# Fitting a nanobody to a Giardia ubiquitin-conjugating enzyme

The surface this nanobody covered was a stretch of helix, edged by a little strand and several loops, on the ubiquitin-conjugating enzyme E2-28.4 kDa of Giardia intestinalis. It mixed nonpolar patches with hydroxyl groups and acidic side chains.

Target sequence: MSVRPQHPQIIQRHILKELRKTTPGVRLFMLKNNDLLELHFSVAGPKDTIYDNGIYHGRILLDMAHPTKPPNIQMITPSGRFETNRNICFSYTSFHPESWSPIITFTDIIVGFTSLFSDEAEGGIGLIKNVDKIAAKQYASDSRTFTCSACGADHTTLQLE

Starting nanobody: QVQLVETGGGLVQPGGSLRLSCTASGFTFSSYQMNWVRQAPGKGLEWLSLIFANFGYTSYADSVKGRFTISRDNAKNTLYLQMNSLQPDDTAVYFCARSKIGFLGFLLSDLDHWGQGTQVTVSS

Here is the predicted structure of the unmutated complex.
Amino acid sequence: MSVRPQHPQIIQRHILKELRKTTPGVRLFMLKNNDLLELHFSVAGPKDTIYDNGIYHGRILLDMAHPTKPPNIQMITPSGRFETNRNICFSYTSFHPESWSPIITFTDIIVGFTSLFSDEAEGGIGLIKNVDKIAAKQYASDSRTFTCSACGADHTTLQLE
Amino acid sequence: QVQLVETGGGLVQPGGSLRLSCTASGFTFSSYQMNWVRQAPGKGLEWLSLIFANFGYTSYADSVKGRFTISRDNAKNTLYLQMNSLQPDDTAVYFCARSKIGFLGFLLSDLDHWGQGTQVTVSS
Repeated sequence: MSVRPQHPQIIQRHILKELRKTTPGVRLFMLKNNDLLELHFSVAGPKDTIYDNGIYHGRILLDMAHPTKPPNIQMITPSGRFETNRNICFSYTSFHPESWSPIITFTDIIVGFTSLFSDEAEGGIGLIKNVDKIAAKQYASDSRTFTCSACGADHTTLQLE
Repeated sequence: QVQLVETGGGLVQPGGSLRLSCTASGFTFSSYQMNWVRQAPGKGLEWLSLIFANFGYTSYADSVKGRFTISRDNAKNTLYLQMNSLQPDDTAVYFCARSKIGFLGFLLSDLDHWGQGTQVTVSS
């Protein structure tokens, strides 16, 4: 069952604008079924961390009232840092609507979100506090062969800077 | 304790350039989004620019886009603002500010630590 966006032309324009951008370490994907309320992304693990070798896949879930309401962000691939398929508490999401502004781009959200890989991040919804470094390194390695049938991402051929 | 110290302010003629530096200590600098904010005489605070913790990604207020460049050197724990084509209305105290973890910094309430500021005066 799909929820219909209230502002489909605005959402589509924002998505297409961001799909044309080249941002180091980030790639956006539309779903093959053209659902405008779910975007996928792949993001490089932050440099000089146990995640550095990983390419992690996640999604942005839009409220039907977007852009007037903030999105949510979830991880799809395991990382050892984030729970999967669960909304992650972050300032540009429904957990902090007071921080939301329509000028914030999806790329802003994704890149900003990667700061939560840091051990300095406080605990919160969707974060794993006591990271098992061995498991995290294995997840980083596993992530490089991930494929997503919903959006077509294929980490075996994807090049991120 | 978290400390941010700005330097590089001064008097400059219209059309001139200045480079501001902000030296950080007391925290893992590379983990944080960092911001420049200014306050012109008799005015409120204006957010100018943000550099993200990762990927060299940056964002700018429209008022400075194309003239100002934010950058960081994580090895030196230093944030920079290169300001070109300065005009009299750029006269302000310029602050370095750190975003809370889990926040971008577009809203001033997202910023948890501030430097003392450095004065920039653009006068013909």

All structures and changes in binding were computed, not measured. Numbering runs sequentially along each chain, without an antibody scheme, and every mutation was in the binder.

In the starting model, CDR1 met the target's Ser118 and Glu120. CDR2 gathered Phe52, Phe55 and Tyr57 around target Val111, while CDR3 formed backbone hydrogen bonds to target Ser91 and Tyr92. Each mutant was built from, and compared with, the best design so far.

## Ser31→Asp + Ala53→Pro + Leu104→Gln

Ser31→Asp + Ala53→Pro + Leu104→Gln came out far behind in the prediction. Ser31 had hydrogen-bonded to target Ser118, and Leu104 had rested against target Tyr92, Ile104 and Asp108. The mutant could not be placed reliably. Glutamine may have been too polar, aspartate repelled by target Glu120, or proline too restrictive for CDR2.

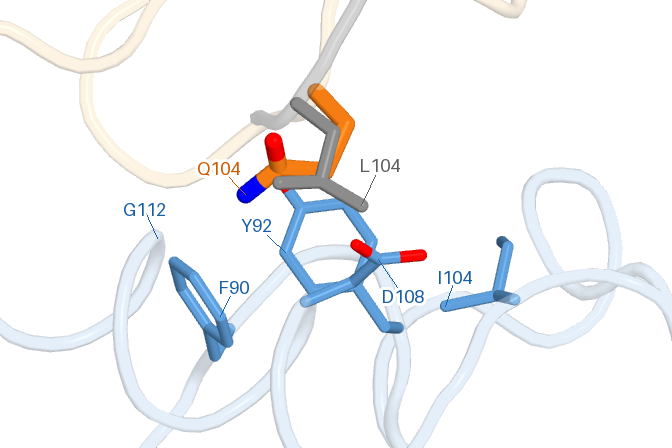
Leu104→Gln is laid onto the earlier pose near target Tyr92, Ile104 and Asp108, with the old side chain gray, the new one orange and target residues blue. These views use one predicted model apiece and draw its polar contacts as dashes; only those that persist from model to model count as bonds in the text.

## Gln33→Asn + Phe103→Ser

Predicted binding was much weaker with Gln33→Asn + Phe103→Ser. Gln33 had only grazed target Gly112 and Ser115, whereas Phe103 had leaned on target Ser91 and bonded through its backbone to target Tyr92. Both side chains shrank, but without a dependable structure neither could be blamed.

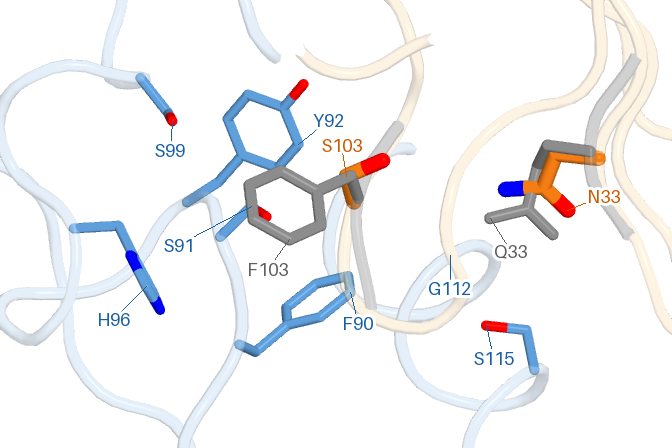
Phe103→Ser and Gln33→Asn appear with target Ser91, Tyr92, Gly112 and Ser115.

## Asn54→Tyr + Phe55→Met + Ile101→Tyr

Asn54→Tyr + Phe55→Met + Ile101→Tyr was predicted to be very damaging. Asn54 had hydrogen-bonded to target Thr114, Phe55 had covered a patch including target Pro24, Val43 and Val111, and Ile101 had touched target Ala121. The new contacts were uncertain, though flexible methionine might cover that patch less well than a flat ring.

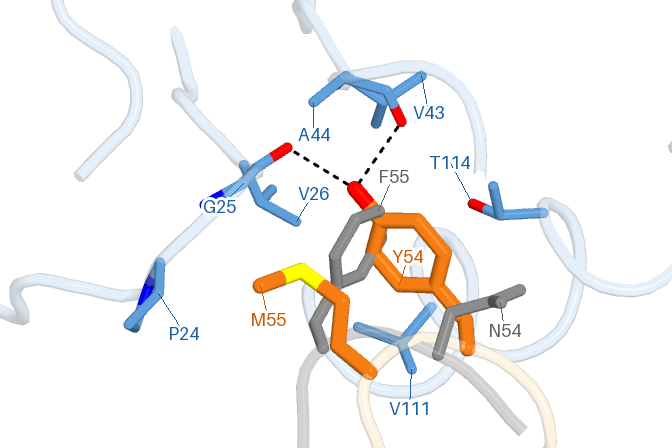
Asn54→Tyr and Phe55→Met are shown with target Pro24, Val43, Val111 and Thr114.

## Phe52→Trp + Gly102→Ala + Phe106→Tyr

Phe52→Trp + Gly102→Ala + Phe106→Tyr was expected to reduce affinity sharply. Phe52 had lain against the target helix at Asp108, Val111 and Gly112, Gly102 had bonded to target Ser91, and Phe106 had met target Ile104 and Asp108. Each replacement added bulk, so crowding was plausible, although no trustworthy pose emerged to confirm it.

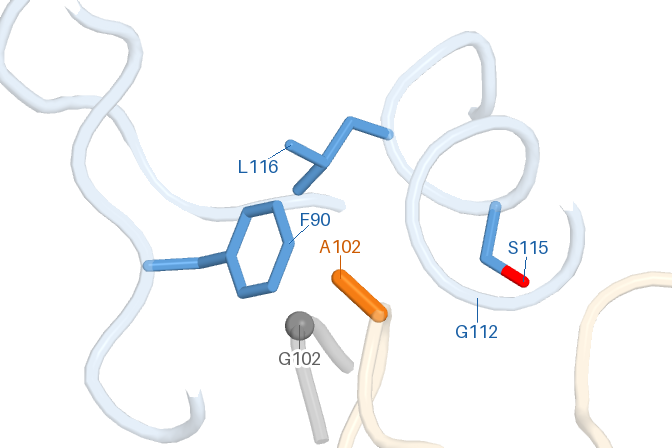
Gly102→Ala is drawn with target Phe90, Gly112, Ser115 and Leu116.

## Tyr57→Trp + Asp110→Lys

The prediction put Tyr57→Trp + Asp110→Lys far behind. Tyr57 had hydrogen-bonded to target Asp108, while Asp110 had just brushed target Ser99. The mutant's placement was unresolved; the larger ring may have disrupted that bond, or the charge reversal may have disturbed CDR3.

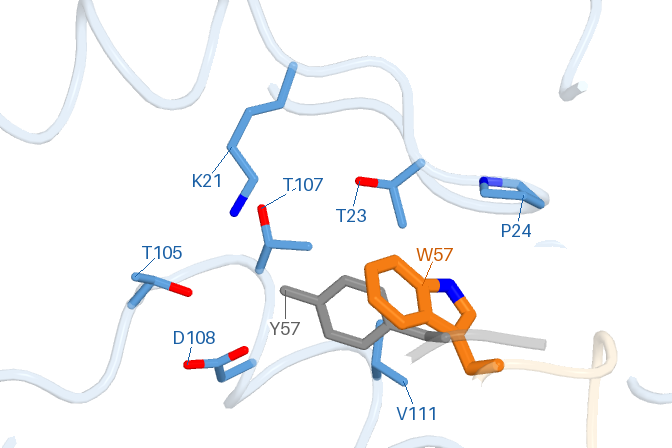
Tyr57→Trp appears beside target Thr23, Thr107, Asp108 and Val111.

## Phe55→Ile + Leu104→Asn

With Phe55→Ile + Leu104→Asn, predicted binding was far weaker. Phe55 had faced the target's Pro24 patch and Leu104 the target's Tyr92. No credible complex was obtained, but both replacements offered less nonpolar surface, which probably loosened the packing.

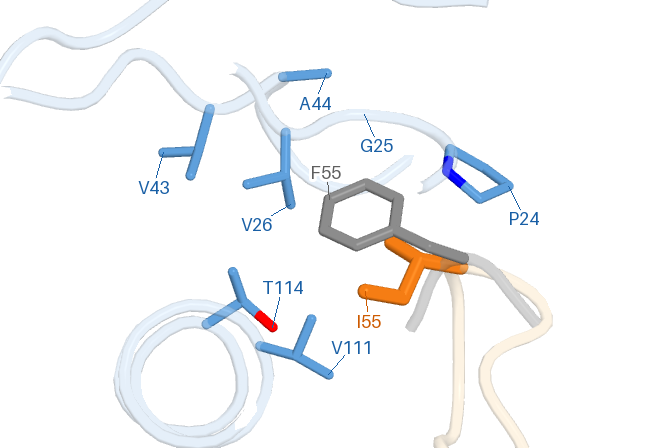
Phe55→Ile is shown with target Pro24, Val26, Val43 and Val111.

## Gln33→Thr + Phe52→Arg + Phe55→Thr

A large loss of affinity was expected from Gln33→Thr + Phe52→Arg + Phe55→Thr. Both phenylalanines had contacted target Val111. Charged arginine and small, polar threonine seemed poor substitutes around a valine, although their positions remained in doubt.

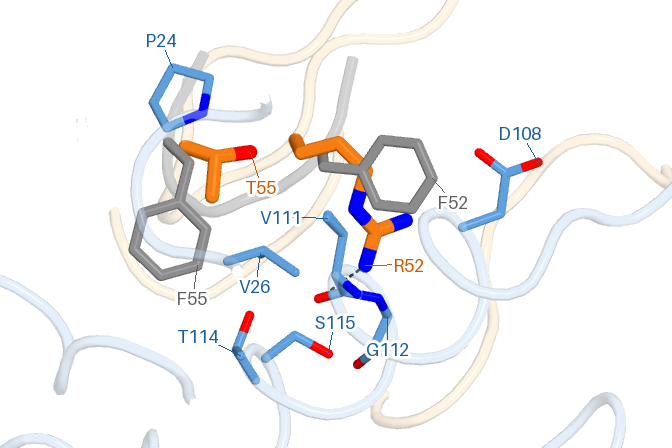
Phe55→Thr and Phe52→Arg are drawn with target Pro24, Asp108 and Val111.

## Gly102→Asn + Phe106→Ile

Gly102→Asn + Phe106→Ile was predicted to be severely damaging, and gave no reliable pose. Gly102's backbone bond to target Ser91 may have required an approach too close for a side chain. However, both mutants that replaced this glycine also changed Phe106, so its role was not isolated.

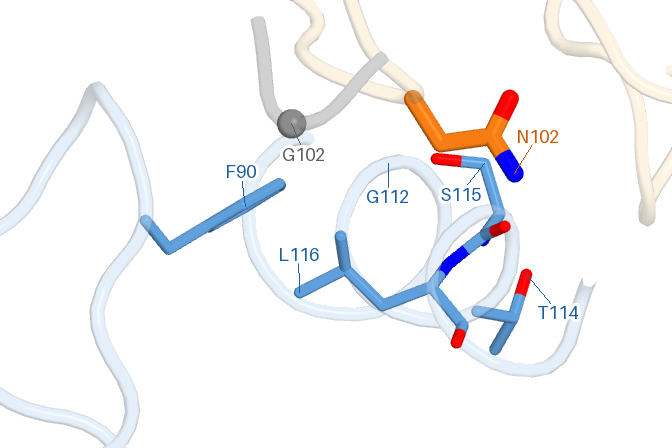
Gly102→Asn is overlaid on the earlier pose near target Phe90, Ser115 and Leu116.

## Tyr32→Asp + Phe55→Thr + Phe103→Asn

Tyr32→Asp + Phe55→Thr + Phe103→Asn fell far behind in the prediction. Tyr32 had lain against and hydrogen-bonded to target Glu120, which aspartate would tend to repel. Losing the rings at binder positions 55 and 103 may have added to the cost, though the new geometry was unclear.

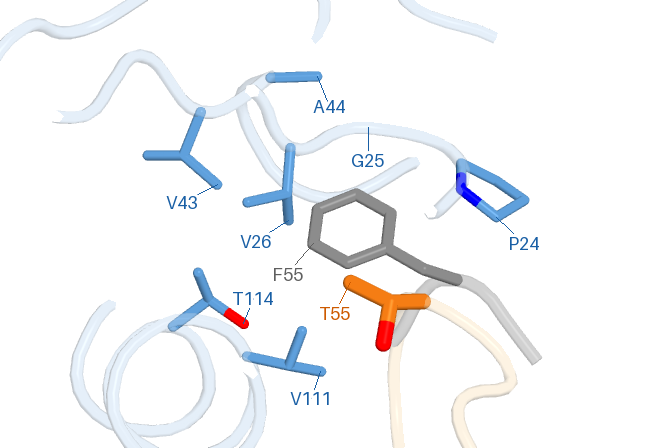
Phe55→Thr is superimposed on the earlier pose near target Pro24, Val43 and Val111.

## Ser31→Gly + Ile101→Val + Gly105→Ala

Predicted binding weakened greatly with Ser31→Gly + Ile101→Val + Gly105→Ala. These mutations removed the hydroxyl bonded to target Ser118, shortened the side chain touching target Ala121 and added a methyl near target Tyr92. With no settled pose, the size of the loss went unexplained. The starting nanobody remained the best design so far.

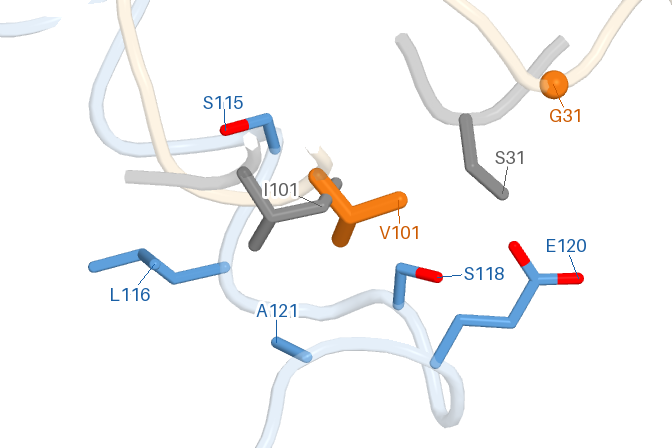
Ile101→Val and Ser31→Gly appear with target Ser118, Glu120 and Ala121.

## Tyr57→Arg + Phe103→Ser

Tyr57→Arg + Phe103→Ser came out far ahead in the prediction, and both mutations were carried forward. Where tyrosine had hydrogen-bonded to target Asp108, Arg57 formed a salt bridge. It also bonded to target Thr105 and kept contact with target Thr107 and Val111. Arginine's long stem and charged tip appeared to suit an acid beside a nonpolar surface.

Ser103 only skimmed the target's Phe90 to Tyr92 loop, and some packing elsewhere was lost. Arginine was therefore the likelier source of the gain, although it was never tested alone.

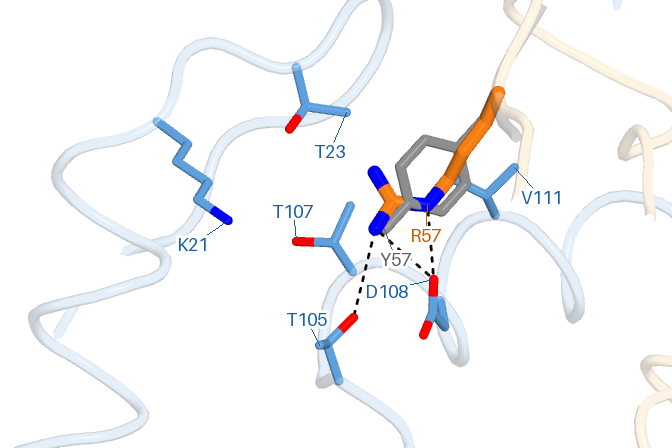
Tyr57→Arg is shown with target Thr105, Thr107, Asp108 and Val111.

## Gln33→Tyr + Arg57→Tyr

Gln33→Tyr + Arg57→Tyr was expected to reduce affinity greatly. Restoring tyrosine removed the charge that had paired with target Asp108, consistent with an important salt bridge. Yet the complex could not be modelled with confidence, and Tyr33 might also have crowded target Gly112 and Ser115.

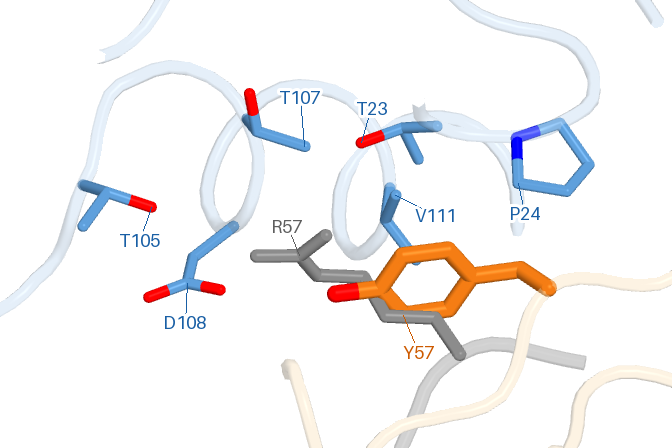
Arg57→Tyr is drawn beside target Thr105, Asp108 and Val111.

## Ser103→Gly + Phe106→Pro + Leu108→Gly

Ser103→Gly + Phe106→Pro + Leu108→Gly was predicted to be tolerated, with little change, and was not kept. Ser103 had made only marginal contact and Leu108 nothing lasting, so the glycines probably sacrificed little. Pro106 still met target Ile104. Elsewhere, Ile101 gained contact with target Leu116, while Thr28 lost its backbone bond to target Glu120.

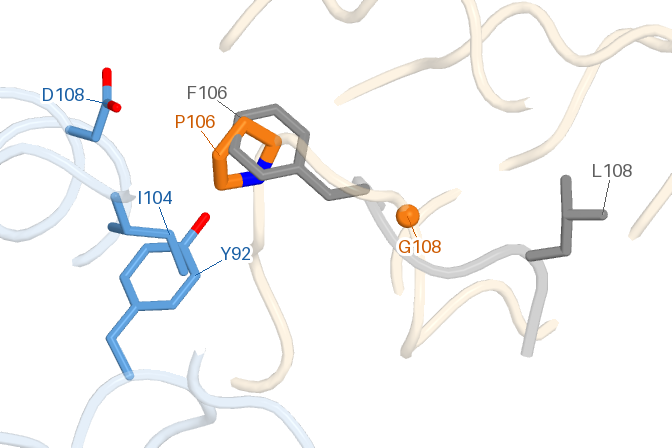
Phe106→Pro and Leu108→Gly appear with target Tyr92, Ile104 and Asp108.

## Arg57→Thr + Leu104→Val

For Arg57→Thr + Leu104→Val, predicted binding was much weaker. Thr57 scarcely reached target Thr23 and Val111, and both the salt bridge and the bond to target Thr105 vanished. Val104 retained its contacts with target Tyr92 but no longer reached target Asp108. Both shorter side chains thus withdrew from the same aspartate, a likely reason for the loss.

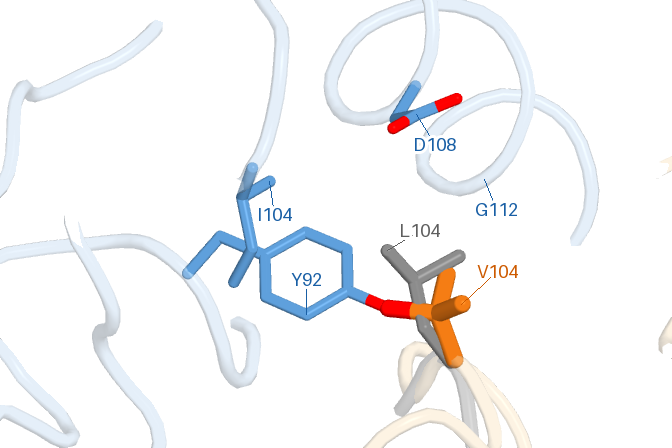
Leu104→Val is shown with target Tyr92, Ile104, Asp108 and Gly112.

## Ile101→Phe + Leu108→Val

Ile101→Phe + Leu108→Val came out about level in the prediction and was not adopted. Isoleucine had touched only target Ala121, whereas Phe101 also spread over target Ser115, Leu116, Ser118 and Glu120. Val108 stayed out of steady contact. Thr28 lost its backbone bond to target Glu120, which may have offset the broader packing.

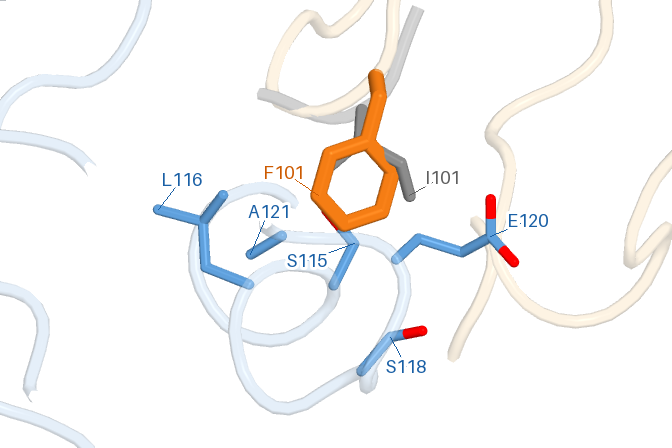
Ile101→Phe is drawn with target Ser115, Leu116, Ser118, Glu120 and Ala121.

## Phe55→Tyr + Asp110→Ala

Predicted binding was essentially unchanged by Phe55→Tyr + Asp110→Ala, so the best design so far stood. Tyr55 covered much the same patch as phenylalanine and added a hydrogen bond to the backbone of target Ala44, suggesting that either ring could serve. Ala110 had no persistent contact, while Leu104 gained packing against target Ile104 but lost its backbone bond to target Tyr92.

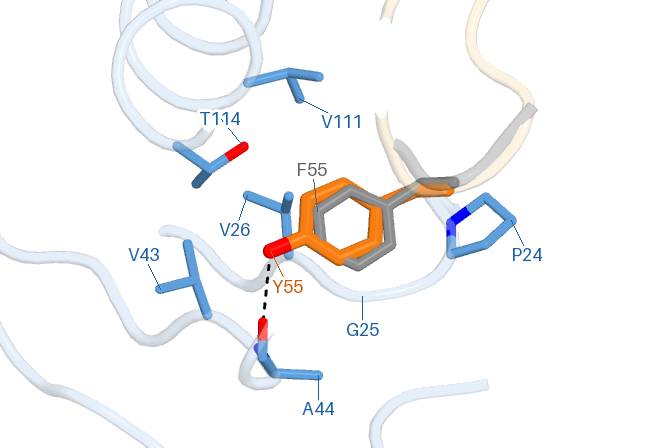
Phe55→Tyr appears with target Pro24, Ala44, Val111 and Thr114.

## Thr28→Ser + Ile101→Phe + Leu111→His

Thr28→Ser + Ile101→Phe + Leu111→His was expected to enhance affinity, and all three mutations were kept. Phe101 exchanged isoleucine's contact with target Ala121 for target Ser115, Leu116, Ser118 and Glu120. Ser28 gave up threonine's hydrogen bonds to target Glu120, and His111, like the leucine before it, made no stable contact.

Packing grew at binder Phe55, Arg57 and Phe106, although hydrogen bonds to target Thr105 and Tyr92 were lost. Because Phe101 had also appeared in a mutant that came out level, it could not take sole credit, and the contacts did not fully explain the gain.

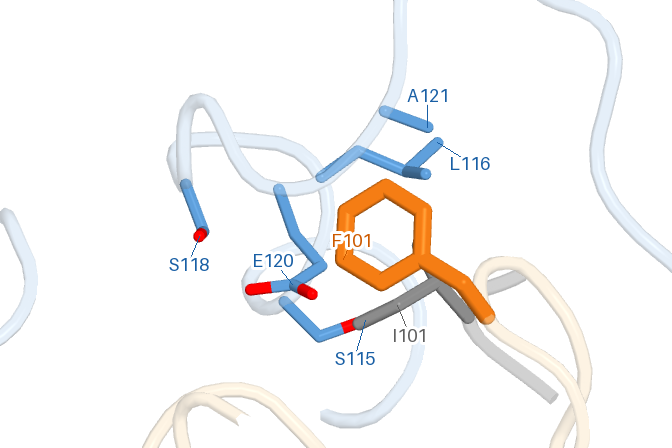
Ile101→Phe is shown beside target Ser115, Leu116, Ser118 and Glu120.

## The final design and what this target wants

The best design overall carried Thr28→Ser + Tyr57→Arg + Ile101→Phe + Phe103→Ser + Leu111→His. Its predicted binding was far stronger than that of the starting nanobody, and its interface was modelled with confidence.

Final sequence: QVQLVETGGGLVQPGGSLRLSCTASGFSFSSYQMNWVRQAPGKGLEWLSLIFANFGRTSYADSVKGRFTISRDNAKNTLYLQMNSLQPDDTAVYFCARSKFGSLGFLLSDHDHWGQGTQVTVSS

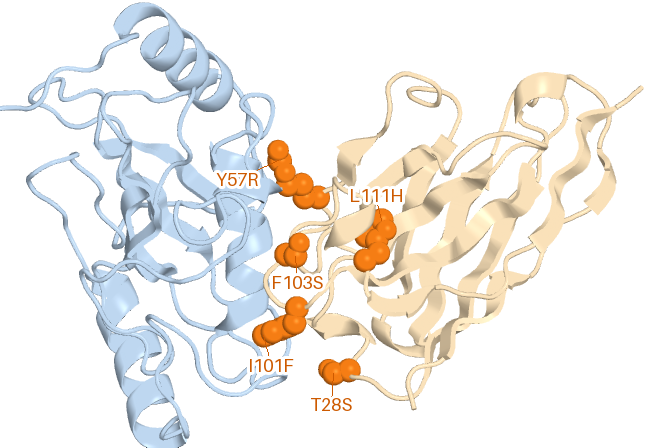
The whole final complex is shown with the target pale blue, the binder pale orange and side chains that differ from the start as orange spheres.

In CDR2, the predictions favored aromatic rings beside a long, positive side chain. Phe52 lay on the target helix, Phe55 covered the patch around target Pro24 and Val43, and Arg57 paired with target Asp108. Tyrosine was tolerated at binder position 55, whereas every mutant without a ring there came out far behind.

In CDR3, they favored nonpolar side chains around a close-fitting backbone. In the final model, Phe101 covered target Leu116 and its neighbors, Gly102 and Leu104 made backbone bonds to target Ser91, and Leu104 and Phe106 pressed against target Tyr92. Binder positions 103 and 108 appeared less demanding, and position 106 accepted proline in one combination. Polar residues completed the site, with binder Ser31, Tyr32, Asn54 and Asp110 hydrogen-bonding to target Ser118, Glu120, Thr114 and Tyr92, respectively.

Since mutations always came in groups, advice on single positions remains inference. Within that limit, the predictions favored keeping Arg57 and the CDR2 rings, and avoiding a side chain at binder position 102, a shorter or polar replacement for Leu104, and acidic residues facing target Glu120.